User: An arginine, set on a helix beside an isoleucine and near several alanines, marks this site on the HhH-GPD family protein from Pyrolobus fumarii.

The target sequence is: MYGWRTGAILWAEDRRVCCEGCLLNELIAWSGLWMTGSPRDFGLGEGPVIGLSVSPWDDKLIFSSIFLSQNTSYARVLAWMEKLAPFIIEEKIERVEQLAAELGSYQVRLLPLALRRYIEARLAVYASNIWAARRILLTIPHVGVKIAHAHLLFTMYSGFPFPVDRHLRRMVGGNPVLPDKRLCKSYPCPRCPHRDSCTVWRLYKMYGLRAGLYQTLVWLQSQTPSAKRRLLERILLT

The starting design, a 70-residue minibinder, is: MKETIEKLERYLEARAEFRKRVDKLNEVAENSSDEDAWNQKLDQAQAAGSVFIAEAEKLAKQVEKELKKL

In silico complex, binder last:
């Protein structure tokens, strides 16, 4: 594993999750034991129980990965992150800038400024309630609601909010709208004037604080059908 | 030991100021869409956060120095 605790080993045994080389709170976060569910819980058919994995300690890497994922493939994000991760961890923004120029893609060229702004704001993000944290993230250049919601989902123990794409929007029915950045900067979701038509709020009404887990299950189902992914699903926990 | 206590006190003061500035920022987020007020409070919270980290780093270095004497 890259990030906070290189060399930690997680495994499942007798319906328990075990870790060597990590602390209990790290085990709970990475395993997703703090929030679990199955496709059956949400009317998505049969499948294994999964947990919503988070890593509050790898926030710079998570921010960068999510930022780079705009309009690009997972494979390209992985390739970029293999080169960028050491400098992101150490906050060597000038080196990130140099590599971005060599790699050439617009996502990578935009990253250094966005990452610098995130680093300046990250303490305030963690110290704020979820809605103020979102508003801080939305001040960062080229960070939209989808990026902000994804970042919060993977770095906080919240389960809500979560990223929305057109696929997830279609699954809700009734022609809901995607989140509006202008409104998300001005209103917490419970007080948003357009909440009743918003995909995020409609899913919250259906699933509560487990709505982010629903989004994750929908995303995983859209990524099937590799045998290697079925093995990964067996490793994911109860 | 005297130096360590002084650095701890400065760390605690910086942490409290940071908390205060974040609380004011969150009040604006809850009660207002005024962008100028938001930006002012965000700048203040970020500045206080920078001071807090700097004092935390100074304290950590002092503790490391003390441990080397053991």
């Amino acid at each position: 594993m890259y990030g906070w605790r290189t060399g930690a080993i997680l495994w499942a045994e007798d319906r328990r999750v075990c870790c060597e080389g990590c602390l209990l709170n790290e085990l709970i976060a990475w395993s997703g034991l703090w929030m679990t569910g199955s496709p059956r819980d949400f009317g998505l058919g049969e499948g294994p129980v999964i947990g919503l994995s988070v890593s509050p300690w790898d926030d710079k890497l998570i921010f960068s990965s999510i930022f780079l994922s705009q309009n690009t493939s997972y494979a390209r994000v992985l390739a970029w992150m293999e080169k960028l991760a050491p400098f992101i961890i150490e906050e060597k923004i000038e080196r990130v800038e140099q590599l971005a120029a060599e790699l050439g893609s617009y996502q990578v060229r935009l990253l250094p400024l966005a990452l610098r702004r995130y680093i300046e704001a990250r303490l305030a993000v963690y110290a704020s309630n979820i809605w103020a944290a979102r508003r801080i993230l939305l001040t960062i250049p080229h960070v939209g609601v989808k990026i902000a919601h994804a970042h919060l989902l993977f770095t906080m123990y919240s389960g809500f909010p979560f990223p929305v794409d057109r696929h997830l929007r279609r699954m809700v029915g009734g022609n809901p709208v995607l989140p509006d950045k202008r409104l998300c900067k001005s209103y917490p979701c419970p007080r948003c004037p357009h909440r009743d038509s918003c995909t995020v709020w409609r899913l919250y009404k259906m699933y509560g604080l487990r709505a982010g887990l629903y989004q994750t299950l929908v995303w995983l189902q859209s990524q099937t059908p590799s045998a290697k992914r079925r093995l990964l699903e067996r490793i994911l926990l109860t | 030991m005297k130096e360590t206590i002084e650095k701890l006190e400065r760390y605690l003061e910086a942490r409290a100021e940071f908390r205060k500035r974040v609380d004011k920022l969150n009040e604006v987020a809850e009660n207002s869409s005024d962008e100028d007020a938001w930006n002012q409070k965000l700048d203040q919270a970020q500045a206080a956060g920078s001071v807090f980290i700097a004092e935390a780093e100074k304290l950590a270095k002092q503790v490391e120095k003390e441990l080397k004497k053991l």

How do the two meet?

Expert: All structures and binding outcomes here are computed, not measured. Two binder helices lie against the target's Leu123, Ala124, Ala127, Ala132 and Ile136, while the loop between them hydrogen-bonds to that arginine, Arg135. Residues numbered 120 and above are the target's, and lower numbers are the binder's.

User: The first trial makes F18Y and L25V in the binder's first helix. Phe18 rests on the target's Leu123, Ala124 and Ala127, and Leu25 on Ile136. What happens?

Expert: Predicted affinity is far lower, and the starting design remains the current lead. No reliable bound arrangement emerges. A hydroxyl may suit the nonpolar patch poorly, or valine may fall short of Ile136, but the effects cannot be separated.

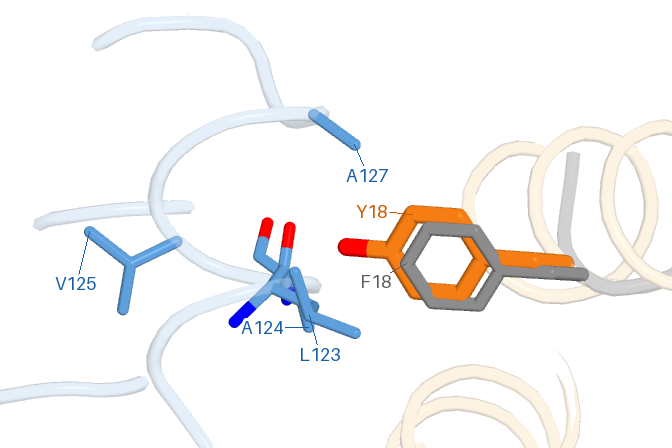
F18Y is overlaid on the earlier pose near Leu123, Ala124 and Ala127, with the old side chain gray, the new one orange and target residues blue. Only one of the repeated predictions is pictured each time, with dashes for its possible hydrogen bonds; the text counts only contacts that most of the models share.

User: What about F18V, S33L and F52Y? Beyond Phe18's patch, the binder's loop residue Ser33 grazes Arg135 and Ser186, and Phe52 in its second helix grazes Leu123.

Expert: This variant ranks far lower and cannot be placed with confidence. Valine probably covers less of the patch than the ring does, though the other changes may contribute.

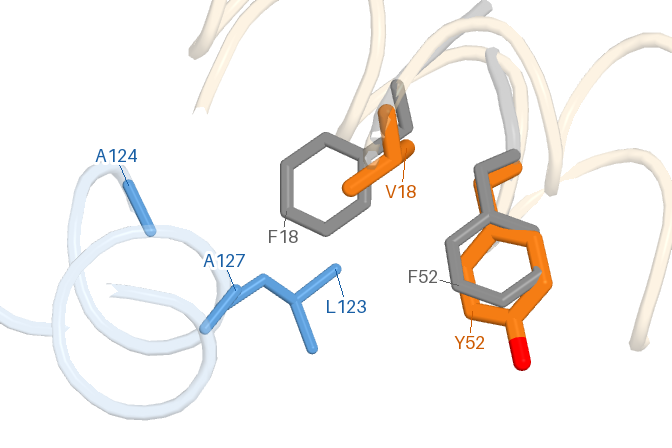
F18V and F52Y are laid onto the earlier pose beside target Leu123, Ala124 and Ala127.

User: And Q46N with I53E, in the second helix? Gln46 lies against the target's Glu120 and Ala121, and Ile53 against Leu123.

Expert: The modelled interface improves, and both changes enter the current lead. Asn46 touches only Ala121, Glu53 still meets Leu123, and the binder's Leu42 gains contact with Thr139. The helix may settle more favorably, but neither change can be credited alone.

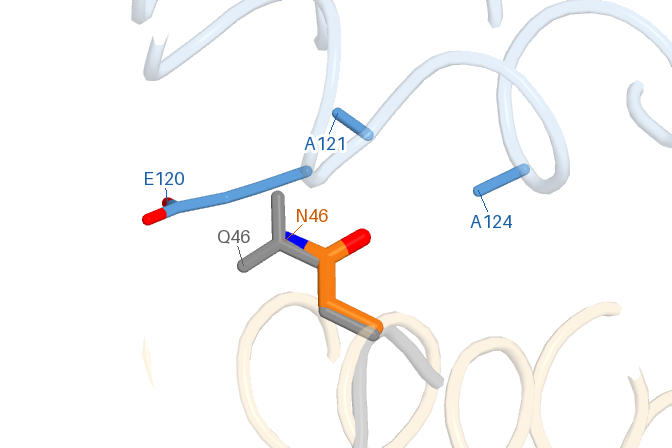
Q46N is shown with target Glu120, Ala121 and Ala124.

User: Glu35, early in the binder's second helix, forms a salt bridge with the target's Lys185. How does E35K fare?

Expert: It is predicted to bind worse and is dropped. Lys35 finds no steady partner, and Leu42 loses its contact with Thr139. The likely cause is that an attraction gives way to a positive charge near the positive Lys185 and Arg135.

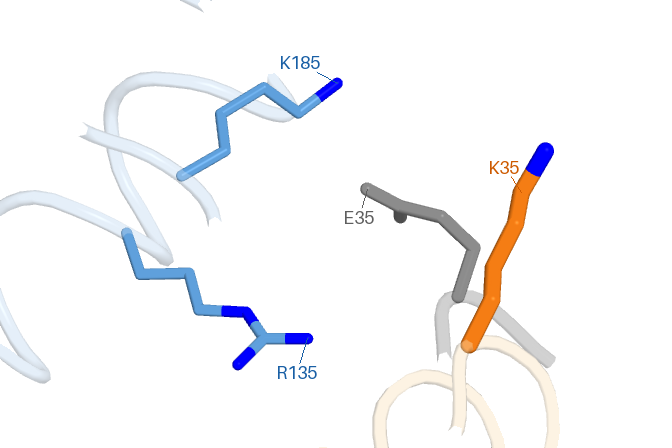
E35K appears with target Arg135 and Lys185.

User: Another trial combines E30R, S33D and E35M. Glu30, in the first helix, holds the target's Arg191 by a salt bridge and a backbone hydrogen bond. Ser33 brushes Arg135 and Ser186, and Glu35 pairs with Lys185.

Expert: The combination is predicted to be severely damaging, with no dependable pose. Removing two acids that pair with basic target residues is a plausible cause, and the new aspartate does not make up for it.

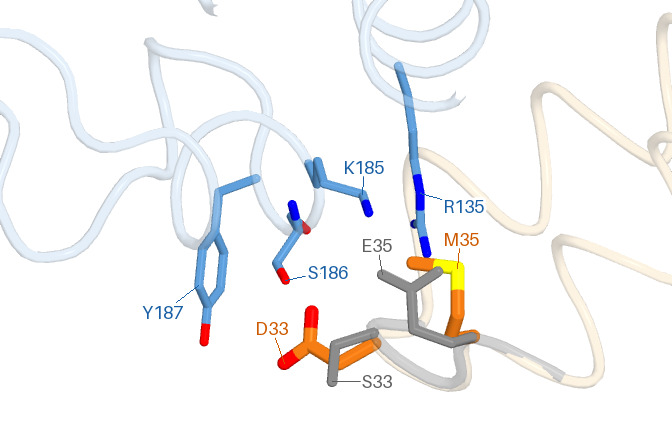
E35M and S33D are superimposed on the earlier pose near target Arg135, Lys185 and Ser186.

User: What of F18M, E30D and E35Q? These replace the ring on the Leu123 patch and the partners of Arg191 and Lys185.

Expert: Predicted affinity is much lower, and the binder's position is uncertain. Methionine lacks the flat ring, aspartate has less reach, and glutamine has no charge, so any of the three could matter.

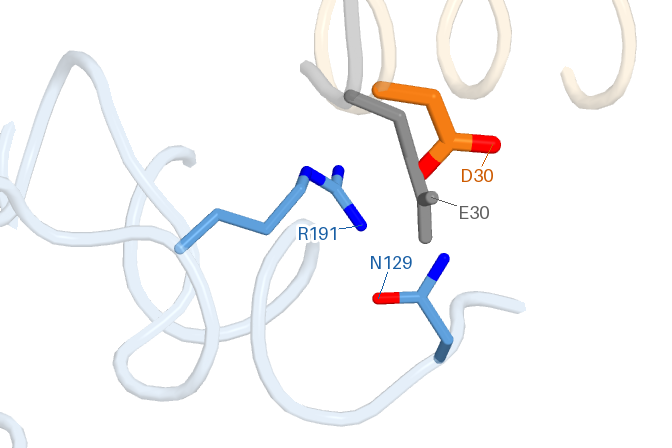
E30D is placed on the earlier pose with target Asn129 and Arg191.

User: Suppose S33R comes with E35L, where Ser33 skims Arg135 and Ser186 and Glu35 bridges to Lys185?

Expert: The pair ranks far below the current lead, and no convincing complex forms. Leucine cannot make the salt bridge, and arginine adds positive charge beside a basic surface, which may compound the loss.

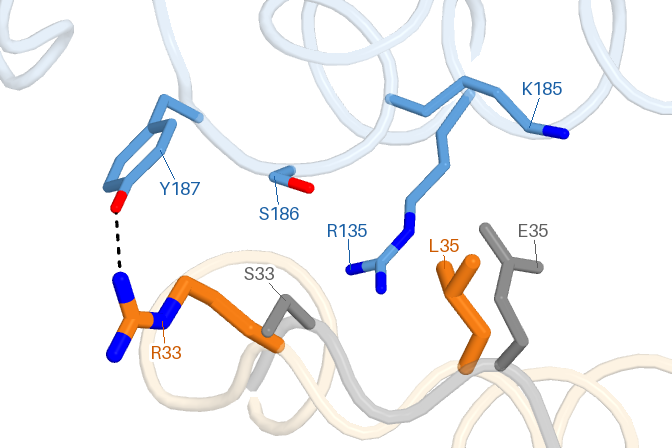
S33R and E35L are shown with target Arg135, Lys185 and Ser186.

User: How does F18L do alone, replacing the ring that covers the target's Leu123, Ala124 and Ala127?

Expert: It is predicted to bind far worse, without a trustworthy pose. This isolates position 18 and suggests that being hydrophobic is not enough. Small alanines probably leave a shallow surface that a broad aromatic ring covers better than a branched chain.

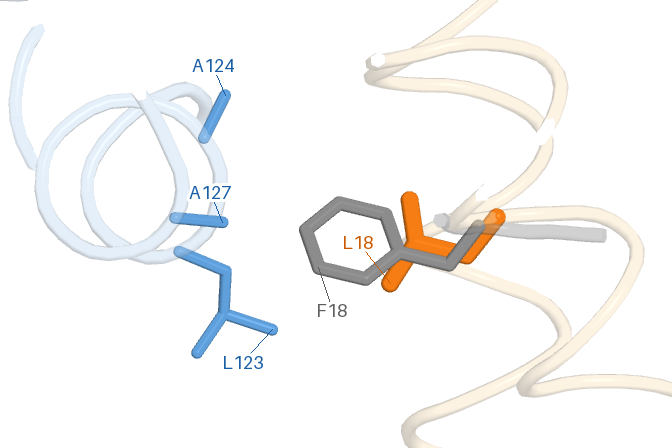
F18L is overlaid on the earlier pose against target Leu123, Ala124 and Ala127.

User: Lys41, in the binder's second helix, has no lasting contact with the target. What does K41E do?

Expert: The change is predicted to be advantageous and joins the current lead. Glu41 has no steady partner either. The binder's Asn26 now rests against Asn129 but loses its hydrogen bond to Ser128, Arg19 loses one to the backbone of Ala127, and Leu25 eases off Ile136. These contacts do not explain the gain, though a more negative binder might suit the site's basic residues.

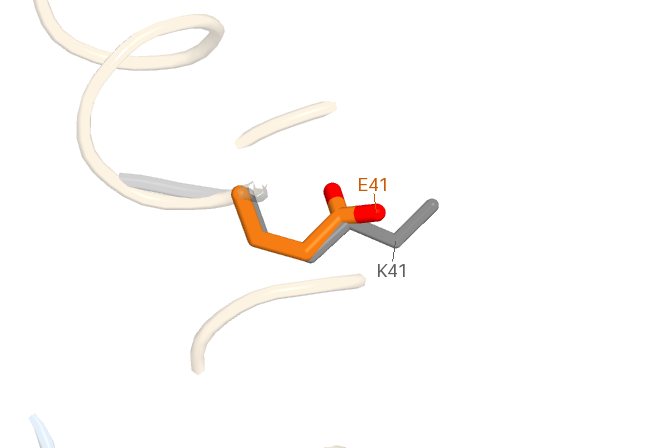
K41E is shown with no target residue near enough to draw.

User: And W38F? Trp38, in the second helix, lies on the target's Ala132, Arg135 and Ile136 and hydrogen-bonds to Thr139.

Expert: It is predicted to be tolerated, ranking about level, so the current lead keeps tryptophan. Phe38 lies against Arg135, Ile136 and Thr139 without the hydrogen bond. Leu25 returns to Ile136, Asn26 shifts its packing from Asn129 to Ser128, and the backbone of Asp34 bonds to Arg135. A smaller aromatic ring seems sufficient here.

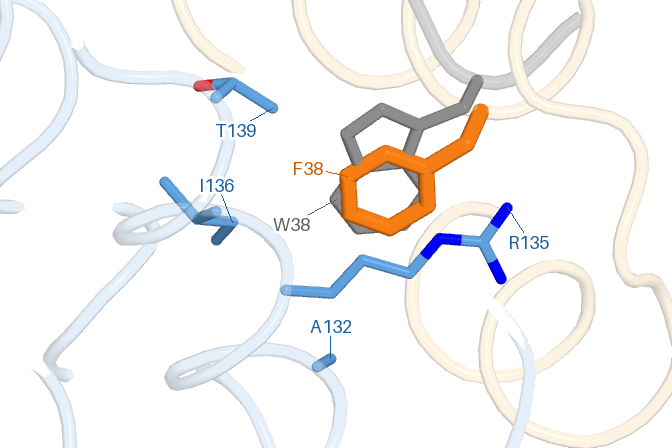
W38F appears among target Ala132, Arg135, Ile136 and Thr139.

User: In the current lead, Leu25 only lightly touches the target's Ala124, Ser128, Ala132 and Ile136. What comes of L25F?

Expert: Predicted affinity is far lower, and the binder finds no clear seat. Light contact need not mean spare room: the rigid ring may be too bulky to fit between the helices.

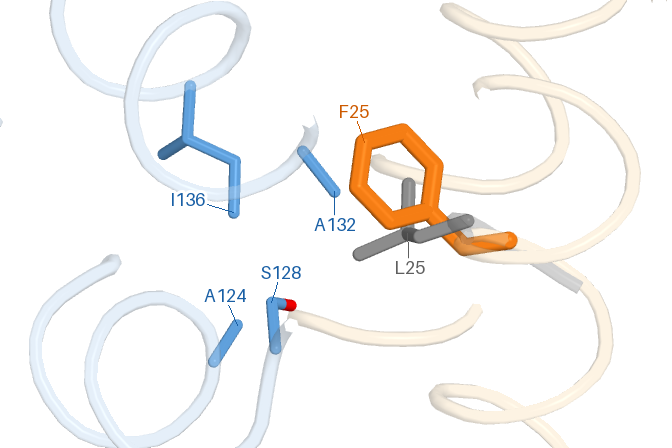
L25F is shown with target Ala124, Ser128, Ala132 and Ile136.

User: What about D34E with F52I? The binder's loop residue Asp34 just reaches Arg135, and Phe52 just reaches Leu123.

Expert: The modelled interface deteriorates sharply. Glu34 still grazes Arg135, while Ile52 has no steady contact. Trp38 loses its bond to Thr139 and Asn26 its packing on Asn129, although Arg19, Leu25 and Asn26 regain the contacts lost with K41E. These mixed shifts do not account for so large a drop.

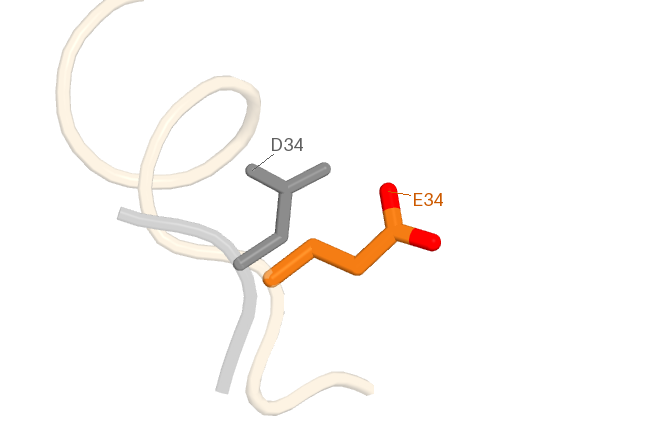
D34E is shown with no target residue within drawing range.

User: Take L25R and L42V. Leu25 sits loosely by the target's Ala124, Ser128, Ala132 and Ile136, while Leu42, in the second helix, presses on Ile136 and Thr139.

Expert: Together they rank much lower, with no reliable placement. Arginine may force a long, charged chain into a mostly nonpolar space, and valine may leave Ile136 less covered.

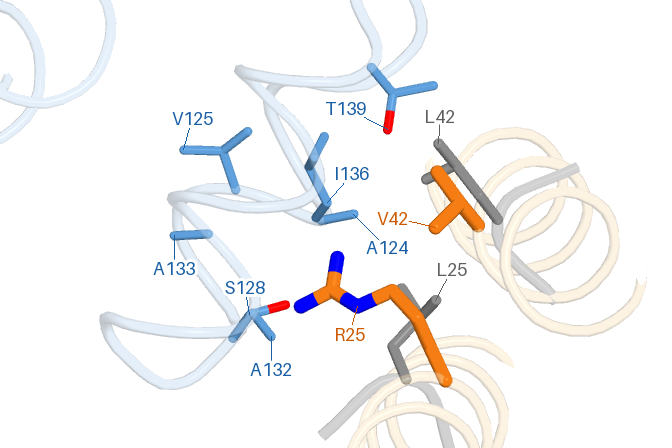
L25R and L42V are laid onto the earlier pose near target Ser128, Ala132, Ile136 and Thr139.

User: How about L25K, A29V and D34F? Leu25 borders that same space, Ala29 in the first helix sits against the target's Ala132, and Asp34 brushes Arg135.

Expert: This set is predicted to be highly damaging and leaves the pose unresolved. Lysine may bury a charge, valine may crowd the close approach of two alanines, and Phe34 removes an acid near Arg135. Their shares are unknown.

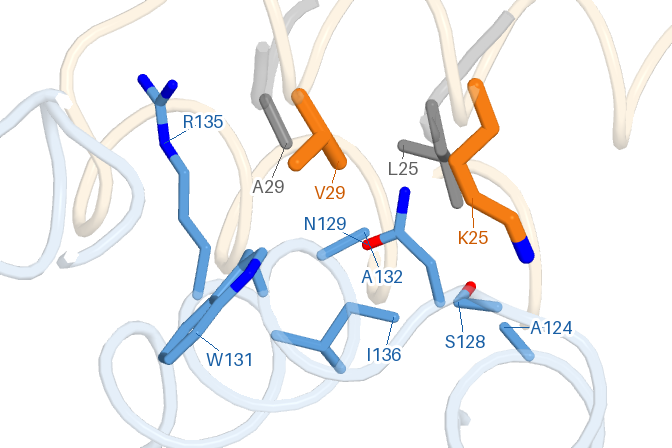
A29V and L25K are superimposed on the earlier pose by target Ser128, Ala132, Arg135 and Ile136.

User: And L25M with E30K? Leu25 skims Ile136 and its neighbors, and Glu30 now only grazes the target's Pro188 and Arg191.

Expert: The variant is predicted to bind much worse, and no credible arrangement appears. Lysine could repel Arg191, but methionine's different shape may also be at fault.

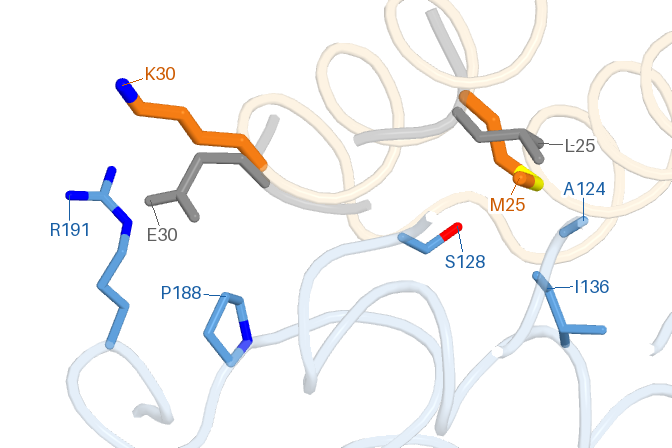
L25M and E30K are placed on the earlier pose with target Ser128, Ile136, Pro188 and Arg191.

User: What follows from F18V and D34K, given Phe18's seat on Leu123, Ala124 and Ala127 and Asp34's slight contact with Arg135?

Expert: Predicted affinity is far lower, with no well-defined complex. Losing the ring may be enough, as with F18L, though a lysine near Arg135 could add repulsion.

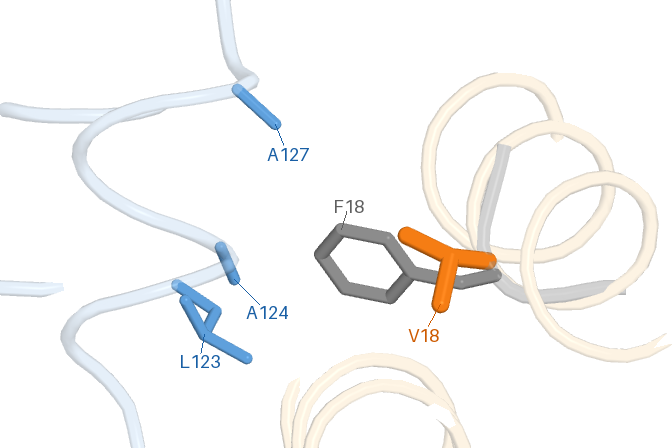
F18V is overlaid on the earlier pose beside target Leu123, Ala124 and Ala127.

User: Consider E35D, W38F and S50A, all in the second helix. Glu35 pairs with the target's Lys185, Trp38 covers Ala132, Arg135 and Ile136 and bonds to Thr139, and Ser50 has no steady partner.

Expert: This design ranks higher and becomes the current lead. Asp35 forms salt bridges with both Arg135 and Lys185, Phe38 rests on Arg135, Ile136 and Thr139, and Ala50 makes no lasting contact. Leu25 again meets Ile136, while Asn26 trades packing on Asn129 for packing and a hydrogen bond with Ser128. Since W38F alone is about neutral, the added salt bridge is a plausible reason, but alanine's preference for helices or a joint effect could also contribute.

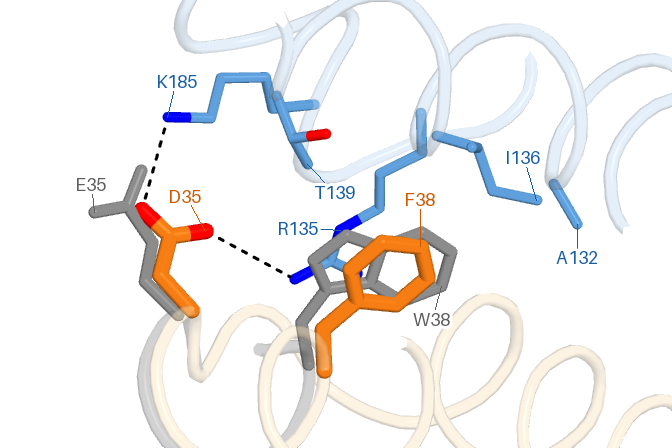
W38F and E35D appear with target Arg135, Ile136, Thr139 and Lys185.

User: Which design is best overall?

Expert: That one, carrying E35D, W38F, K41E, Q46N, S50A and I53E. It ranks far higher than the start, and its interface is predicted with confidence.

Its sequence is: MKETIEKLERYLEARAEFRKRVDKLNEVAENSSDDDAFNQELDQANAAGAVFEAEAEKLAKQVEKELKKL

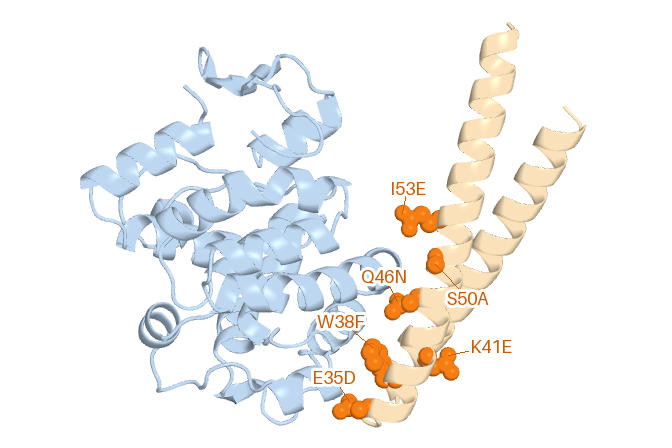
The whole final complex shows the target in pale blue and the binder in pale orange, with side chains that differ from the start as orange spheres.

User: What does this target want from a binder?

Expert: The predictions favor a closely fitted nonpolar center. That means phenylalanine at binder position 18 over Leu123, Ala124 and Ala127, leucines at 25 and 42 against Ile136, and either phenylalanine or tryptophan at 38. Val22 on Ala127, a small Ala29 against Ala132, and hydrogen bonds from Asn26 to Ser128 and Asn129 and from the Ser32 backbone to Arg135 support the modelled fit, though these residues, like Leu42, are never changed alone.

At the edge, they favor acids: position 35 facing Arg135 and Lys185, position 30 facing Arg191, and glutamate at 41 even without direct contact. They argue most directly against leucine at 18, phenylalanine at 25 and lysine at 35. Combined changes also suggest avoiding other replacements at 18 and 25, uncharged residues at 35, and positive charges in or beside the loop.